Substitution variants of a minibinder against a Coffea double-stranded RNA-binding protein

The target was double-stranded RNA-binding protein 4-like isoform X1 from Coffea.

Target sequence: MARNIVGGLQHHMYKSRLQEYTQKSCLQPPVYTIVKEGAEHSPNFRATVLVDGKKYASQGTFQRRKSAEHNAAMIALHSIQKRMNDDGCPINPKVSSILNEDTTLCKSILNEYALKMHLEHPAYYTVQPQGLIPVFASTLVLNGVNYTGGIGRNKKDAEQLAAREAIFSSLDSADSASATIMSEIIESKYKDVRAASVFLKF

Starting sequence of the 75-residue minibinder: SEQEEEIARNKALKREAGRNAAKFARRTVRLSERLARQIGSPEAQQTSVQLQHAIVFFKYYRMLFFKYGRKLAAQ

Predicted structure:
């Protein structure tokens, strides 16, 4: 479970990532406490989050409660990541955290991995049961292995979830060359998307 | 009347989720038994995929069933 839970993500996503971490680690959900400081007309907020029996305080005070909570979540994630790294886990948790937060690149990552590993193109099989709310689940076949994702809102979302399962399997592989290649592809694609996003703002 | 419509909608969603949860639970059991009989045959891979889908949908509709049950109890 030594996944990278701190990365180059925007700070307002830290609460969601901390909640995902606690869910995947079978911990109680994060519990936030806000202390209001300063005058009524100019309030400052300090947040503390309780995770796995430990409290993490925001780095100072903030003008909005939500900002204090996001900062406390960031501090918690950073401290948890430091403990994981100090325990000497060989898996790169930063890569896992990126994929848990954003699945939109998973098919692209897996396609490039398949090319580099000289595998057949990933094949997806998606099922939609009948019902009032449309939901989808997809299974991907790669190198003779089936990877089934969770529930998606549409076919493409379900395929991304299935691809993510294959990526996680590759990262956990005893074959360190495969895990290294996958990690490099993930970091490269995430870096490219971030660079493009910055360029489009200008 | 708006509250009555919301309750009716939640009841319909809970009922559908319950039906689907039972459907996929039954399918999970059936496919698991089929897979056990198919060990070593070429059909086992397709049955394994079908079983995985049934499990995913069972868990989803079970969660929905309890979600709408909680909403109705709060009303």
């Amino acid at each position: 479970m030594a996944r990278n839970i701190v990365g180059g993500l925007q700070h307002h996503m830290y609460k969601s990532r901390l909640q995902e971490y606690t869910q995947k680690s079978c911990l109680q959900p994060p519990v936030y406490t806000i202390v209001k400081e300063g005058a009524e007309h100019s309030p400052n907020f300090r947040a503390t989050v309780l995770v796995d029996g430990k409290k993490y305080a925001s780095q100072g005070t903030f003008q909005r409660r939500k900002s204090a909570e996001h900062n406390a979540a960031m501090i918690a994630l950073h401290s948890i990541q430091k403990r994981m790294n100090d325990d000497g886990c060989p898996i790169n948790p930063k890569v896992s955290s990126i994929l848990n937060e954003d699945t939109t690149l998973c098919k692209s990552i897996l396609n490039e991995y398949a090319l580099k590993m000289h595998l057949e193109h990933p094949a997806y099989y998606t099922v939609q049961p009948q019902g009032l709310i449309p939901v989808f689940a997809s299974t991907l076949v790669l190198n003779g292995v089936n990877y089934t994702g969770g529930i998606g809102r549409n076919k493409k979302d379900a395929e991304q979830l299935a691809a993510r399962e294959a990526i996680f399997s590759s990262l956990d592989s005893a074959d360190s060359a495969s895990a290294t290649i996958m990690s490099e592809i993930i970091e490269s694609k995430y870096k490219d998307v971030r660079a493009a996003s910055v360029f489009l703002k200008f | 009347s708006e509250q009555e419509e919301e309750i009716a909608r939640n009841k319909a969603l809970k009922r559908e989720a319950g039906r689907n949860a039972a459907k996929f639970a039954r399918r999970t059991v059936r496919l698991s038994e089929r897979l056990a009989r198919q060990i070593g045959s070429p059909e086992a891979q397709q049955t394994s995929v079908q079983l995985q889908h049934a499990i995913v949908f069972f868990k989803y509709y079970r969660m929905l069933f309890f979600k709408y049950g909680r909403k109705l109890a709060a009303q």

All structures and binding outcomes described here were predicted computationally, and none was measured.

The first variant carried F to W at binder position 57 and was predicted to be a worse binder. In the starting design, F57 on helix 2 lay against a largely nonpolar patch formed by target V127, P129, F136, A137 and I151. With tryptophan, the binder could not be placed reliably, possibly because the larger ring did not fit this patch. F57 was retained.

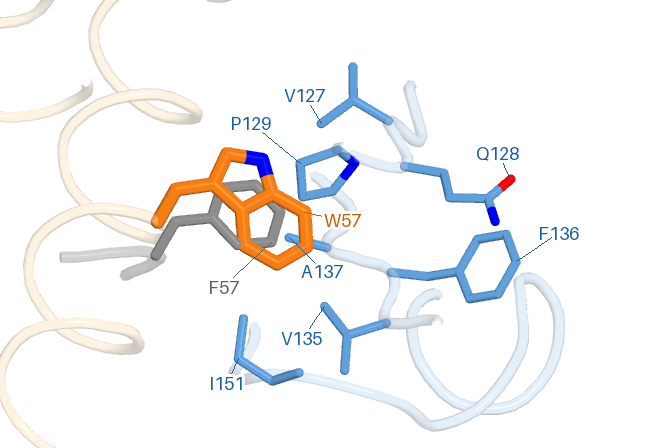
F to W at binder position 57, with the old side chain in gray, the new one in orange and target residues, including V127, P129, F136, A137 and I151, in blue. Throughout, dashed lines are the polar contacts of just the one model drawn; the description keeps to bonds found in a majority of the models.

The binder with Q to S at position 52 was comparable in predicted binding to the starting design. Both side chains reached from helix 2 to T148 on a target strand, so the shorter polar residue preserved the contact without evident benefit. The substitution was not kept.

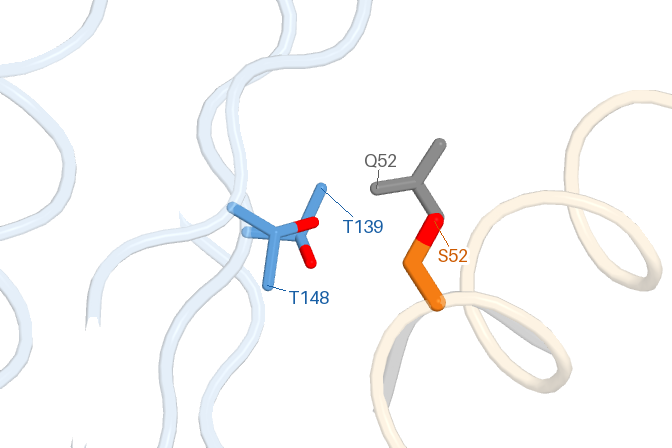
Q to S at position 52 near target T139 and T148, with the old binder overlaid on the new pose.

The variant with E to D at position 16 looked like a far better binder in the predictions. Either acid on helix 1 touched target loop residues G131 and L132 and formed a hydrogen bond to the L132 backbone, so the contacts alone did not explain the gain. The binder shifted, however, and the shorter aspartate may have held the loop at a distance that better suited the rest of the interface. D16 was carried forward.

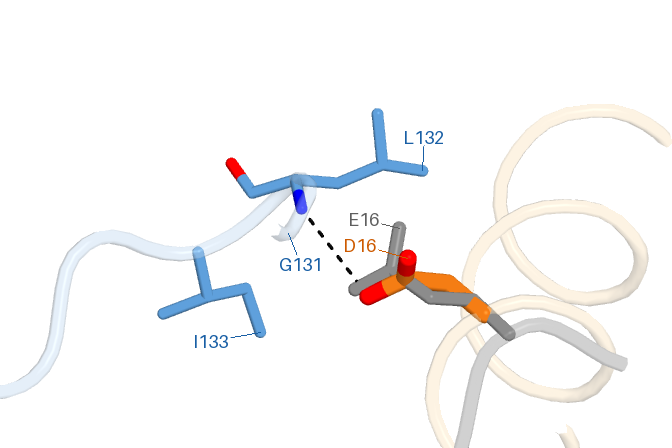
E to D at position 16 beside target G131, L132 and I133.

On that background, Q to G at position 52 had a favorable effect on predicted binding. Q52 had by then acquired a hydrogen bond to target T148, whereas glycine only grazed that residue. The binder repositioned: its S48 gained a hydrogen bond to target N146, and its H53 gained one to the backbone of target Y125, along with a contact to target A137. Binder V49 lost contact with target N146. Removing the side chain probably let helix 2 settle more closely against the strands, and G52 was adopted.

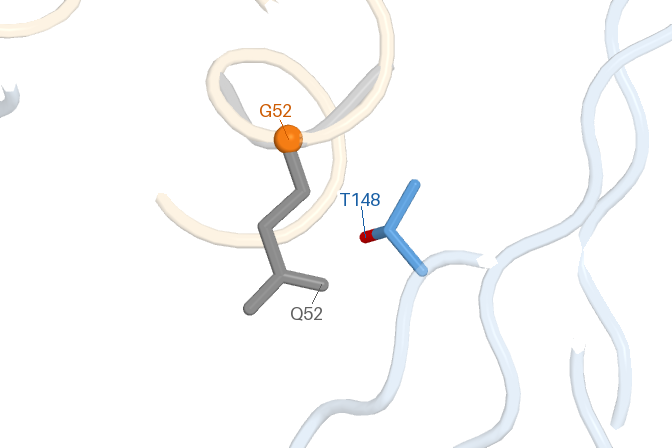
Q to G at position 52 near target T148, with the old binder overlaid on the new pose.

A binder carrying G to S at position 52 was predicted to underperform the best design so far. Serine restored fuller contact with target T148, but binder V56 lost its own contact there, and the hydrogen bond from binder S48 to target N146 disappeared. This suggested that even a small side chain interfered with the neighboring helical turns. G52 stayed.

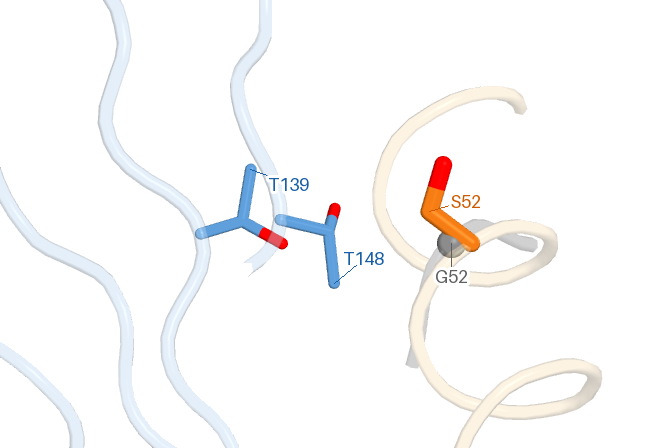
G to S at position 52 with target T139 and T148.

Substituting F to L at position 57 gave essentially no change in predicted binding. Leucine still met target P129, A137 and I151 but no longer reached V127 or F136. The pose moved, and binder V56 parted from target I151. The contacts did not reveal why these losses were tolerated, and F57 was kept.

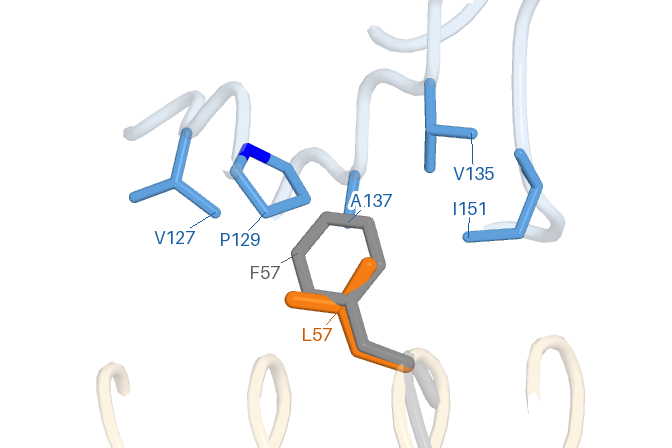
F to L at position 57 among target V127, P129, V135, A137 and I151, with the old binder overlaid on the new pose.

The binder with D to I at position 16 was predicted to be far weaker than the best design so far, and its position on the target was uncertain. D16 had rested against target G131 and L132 and hydrogen-bonded to the L132 backbone. A branched hydrocarbon side chain cannot form such a bond, which may have left the loop unanchored. The variant was discarded.

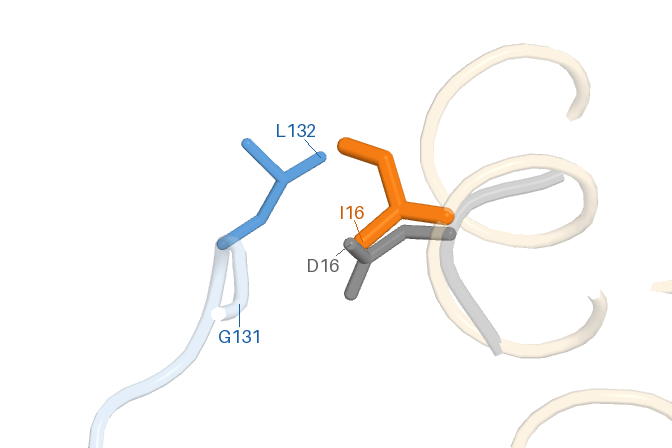
D to I at position 16 near target G131 and L132, with the variant overlaid on the earlier design's pose.

The variant with L to P at position 51 looked like a much worse binder when modelled. L51 had made no consistent contact with the target, yet the proline variant yielded no dependable complex. Proline lacks a backbone amide hydrogen and probably distorted helix 2, which carried much of the interface. L51 was retained.

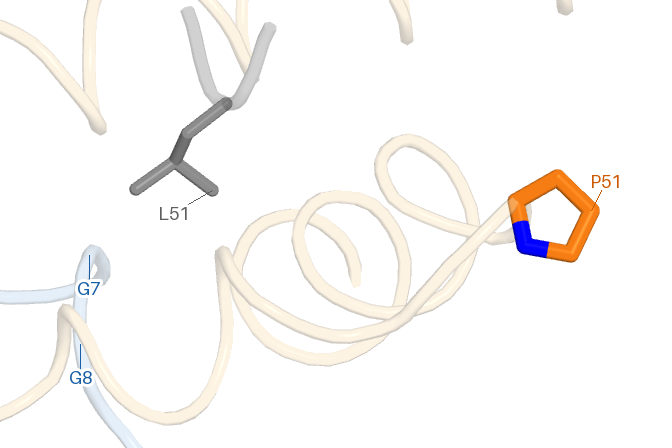
L to P at position 51 with target G7 and G8, the variant being overlaid on the earlier design's pose.

The computed effect of H to R at position 53 was strongly unfavorable for binding. From helix 2, histidine had contacted target strand residues Y125, V127, A137, S138 and T139, with hydrogen bonds to the Y125 and T139 backbones and the T139 side chain. Arginine kept only the V127 contact. In the altered pose, binder V49 reached target N146 while binder S48 lost its hydrogen bond there, and binder F57 exchanged target F136 for V135. The long, charged side chain apparently could not reproduce the fit of the compact imidazole ring, and H53 stayed.

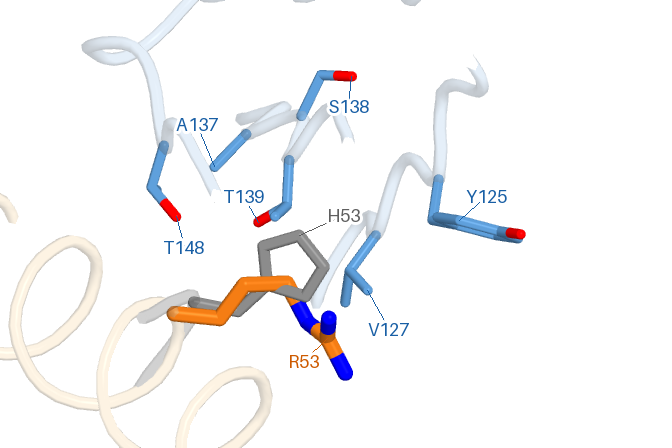
H to R at position 53 with target Y125, V127, A137, S138, T139 and T148.

A binder carrying Y to F at position 60 roughly matched the best design so far in predicted binding. Both rings extended from helix 2 to target loop residues V135 and I151, suggesting that the tyrosine hydroxyl contributed little. Y60 was kept.

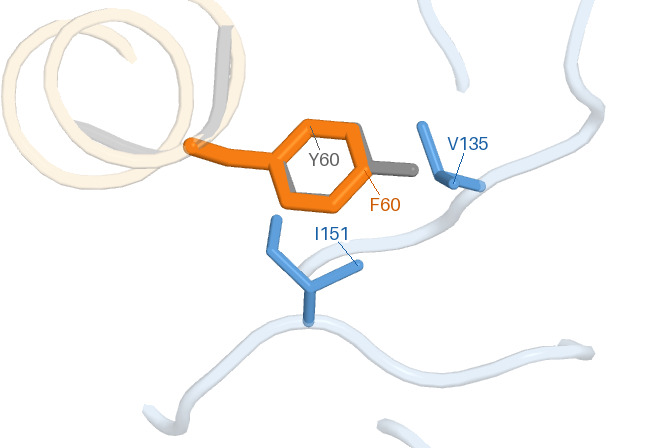
Y to F at position 60 beside target V135 and I151, with the old binder overlaid on the new pose.

Substituting D to F at position 16 produced a binder predicted to be far worse. No reliable binding arrangement emerged to replace the hold of D16 on target G131 and L132. As with isoleucine, the result suggested that this site needed a polar partner for the loop backbone more than added hydrophobic surface. D16 remained.

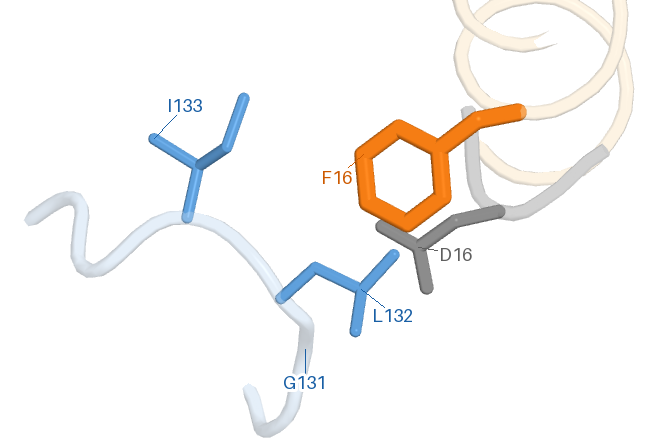
D to F at position 16 near target G131, L132 and I133.

The binder with V to I at position 49 was predicted to be stronger than the best design so far. Valine on helix 2 had contacted target Y125 and T139, and isoleucine preserved these contacts while also reaching V141. Its extra carbon probably covered more nonpolar surface on the strands. I49 was carried forward with D16 and G52.

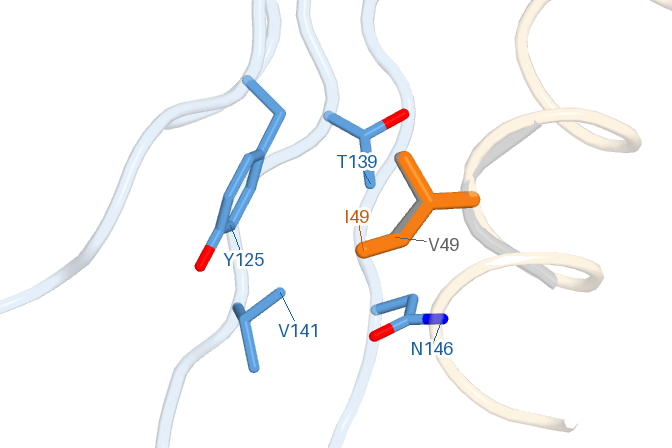
V to I at position 49 with target Y125, T139, V141 and N146.

In the predictions, the variant with Y to E at position 60 looked like neither a better nor a worse binder. Glutamate kept the contact with target I151 and lost that with V135. Binder F57 and Y61 picked up target V135 instead, and binder L64 met target I133, which may have compensated. The substitution was not adopted.

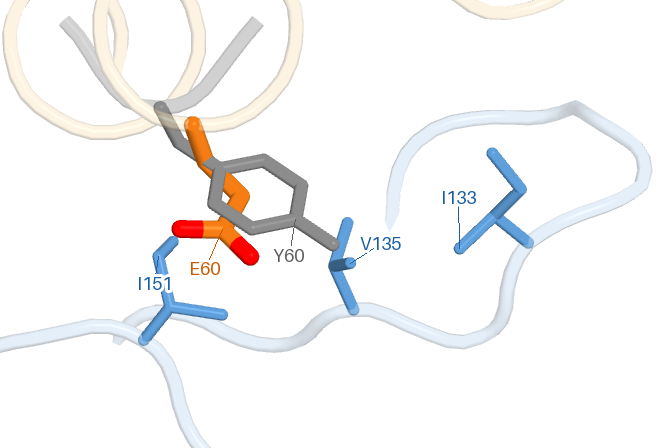
Y to E at position 60 with target I133, V135 and I151.

The substitution G to S at position 52, now made alongside I49, was unfavorable for predicted binding. Serine again leaned on target T148, which glycine had scarcely reached, while binder V56 lost that residue and binder S48 lost its hydrogen bond to target N146. The preference for glycine thus held with either residue at position 49, and G52 was retained.

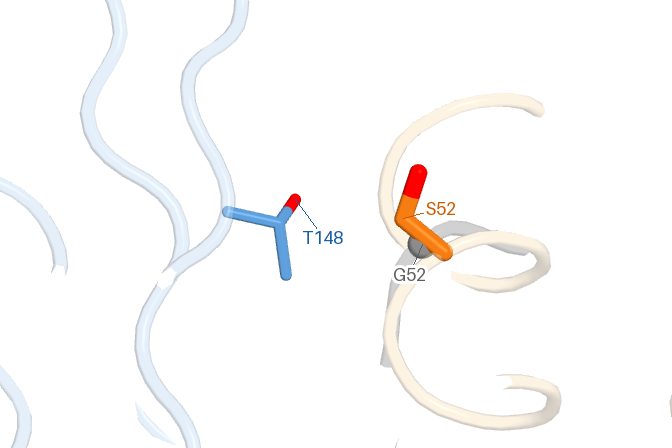
G to S at position 52 beside target T148.

A binder carrying F to M at position 57 fell far short of the best design so far in predicted binding. Methionine contacted target P129, A137 and I151 but gave up V127 and F136. Leucine had made the same contacts without penalty, so these losses alone did not explain the result. Methionine's greater flexibility, or the intervening change at binder position 49, may have mattered. F57 stayed.

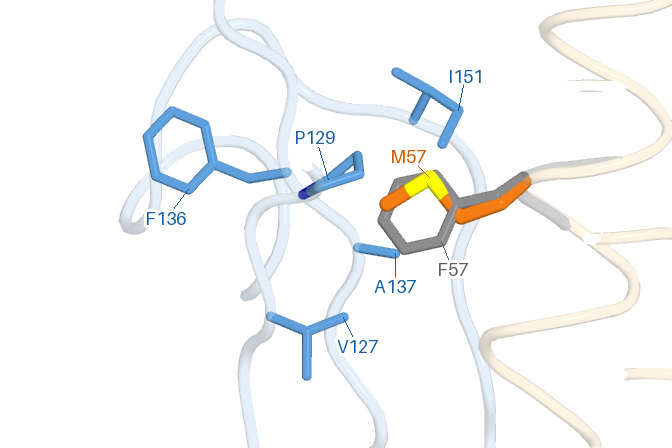
F to M at position 57 among target V127, P129, F136, A137 and I151, with the old binder overlaid on the new pose.

Substituting V to Q at position 56 gave a much worse predicted binder. Valine on helix 2 had sat against target T148, G150 and I151, where a strand runs into a loop. Glutamine only brushed these residues and G149, suggesting that a longer polar side chain fitted this surface less well than a compact nonpolar one. V56 was kept.

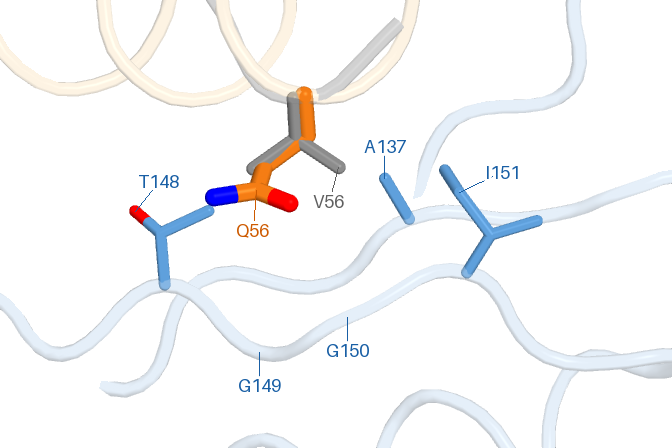
V to Q at position 56 with target A137, T148, G149, G150 and I151.

The best design overall combined E to D at position 16, V to I at position 49 and Q to G at position 52. It was predicted to bind far better than the starting design, and its interface was modelled with confidence.

Final sequence: SEQEEEIARNKALKRDAGRNAAKFARRTVRLSERLARQIGSPEAQQTSIQLGHAIVFFKYYRMLFFKYGRKLAAQ

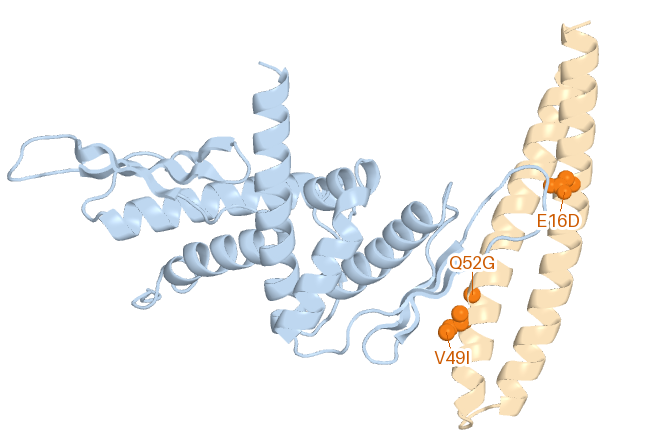
The whole final complex, with the target in pale blue, the binder in pale orange and side chains that differ from the start as orange spheres.

Taken together, the predictions favored a binder that held the target's P129 to I133 loop with helix 1 and laid helix 2 against the strands. On helix 1, they favored the short acid D16 at the backbone of target L132. Binder N20 hydrogen-bonded to the backbone of target Q130, and binder L13 and F24 added nonpolar contacts, although these positions were not varied.

On helix 2, the predictions favored isoleucine at 49 to reach target V141, and glycine at 52, which appeared to let binder S48 bond to target N146. They also favored histidine at 53 for hydrogen bonds to the strands, a compact valine at 56, and phenylalanine at 57, where leucine was tolerated in the one background tested. Position 60 accepted tyrosine, phenylalanine or glutamate. The predictions argued against hydrophobic residues at 16, proline at 51, serine or glutamine at 52, arginine at 53, glutamine at 56, and tryptophan or methionine at 57.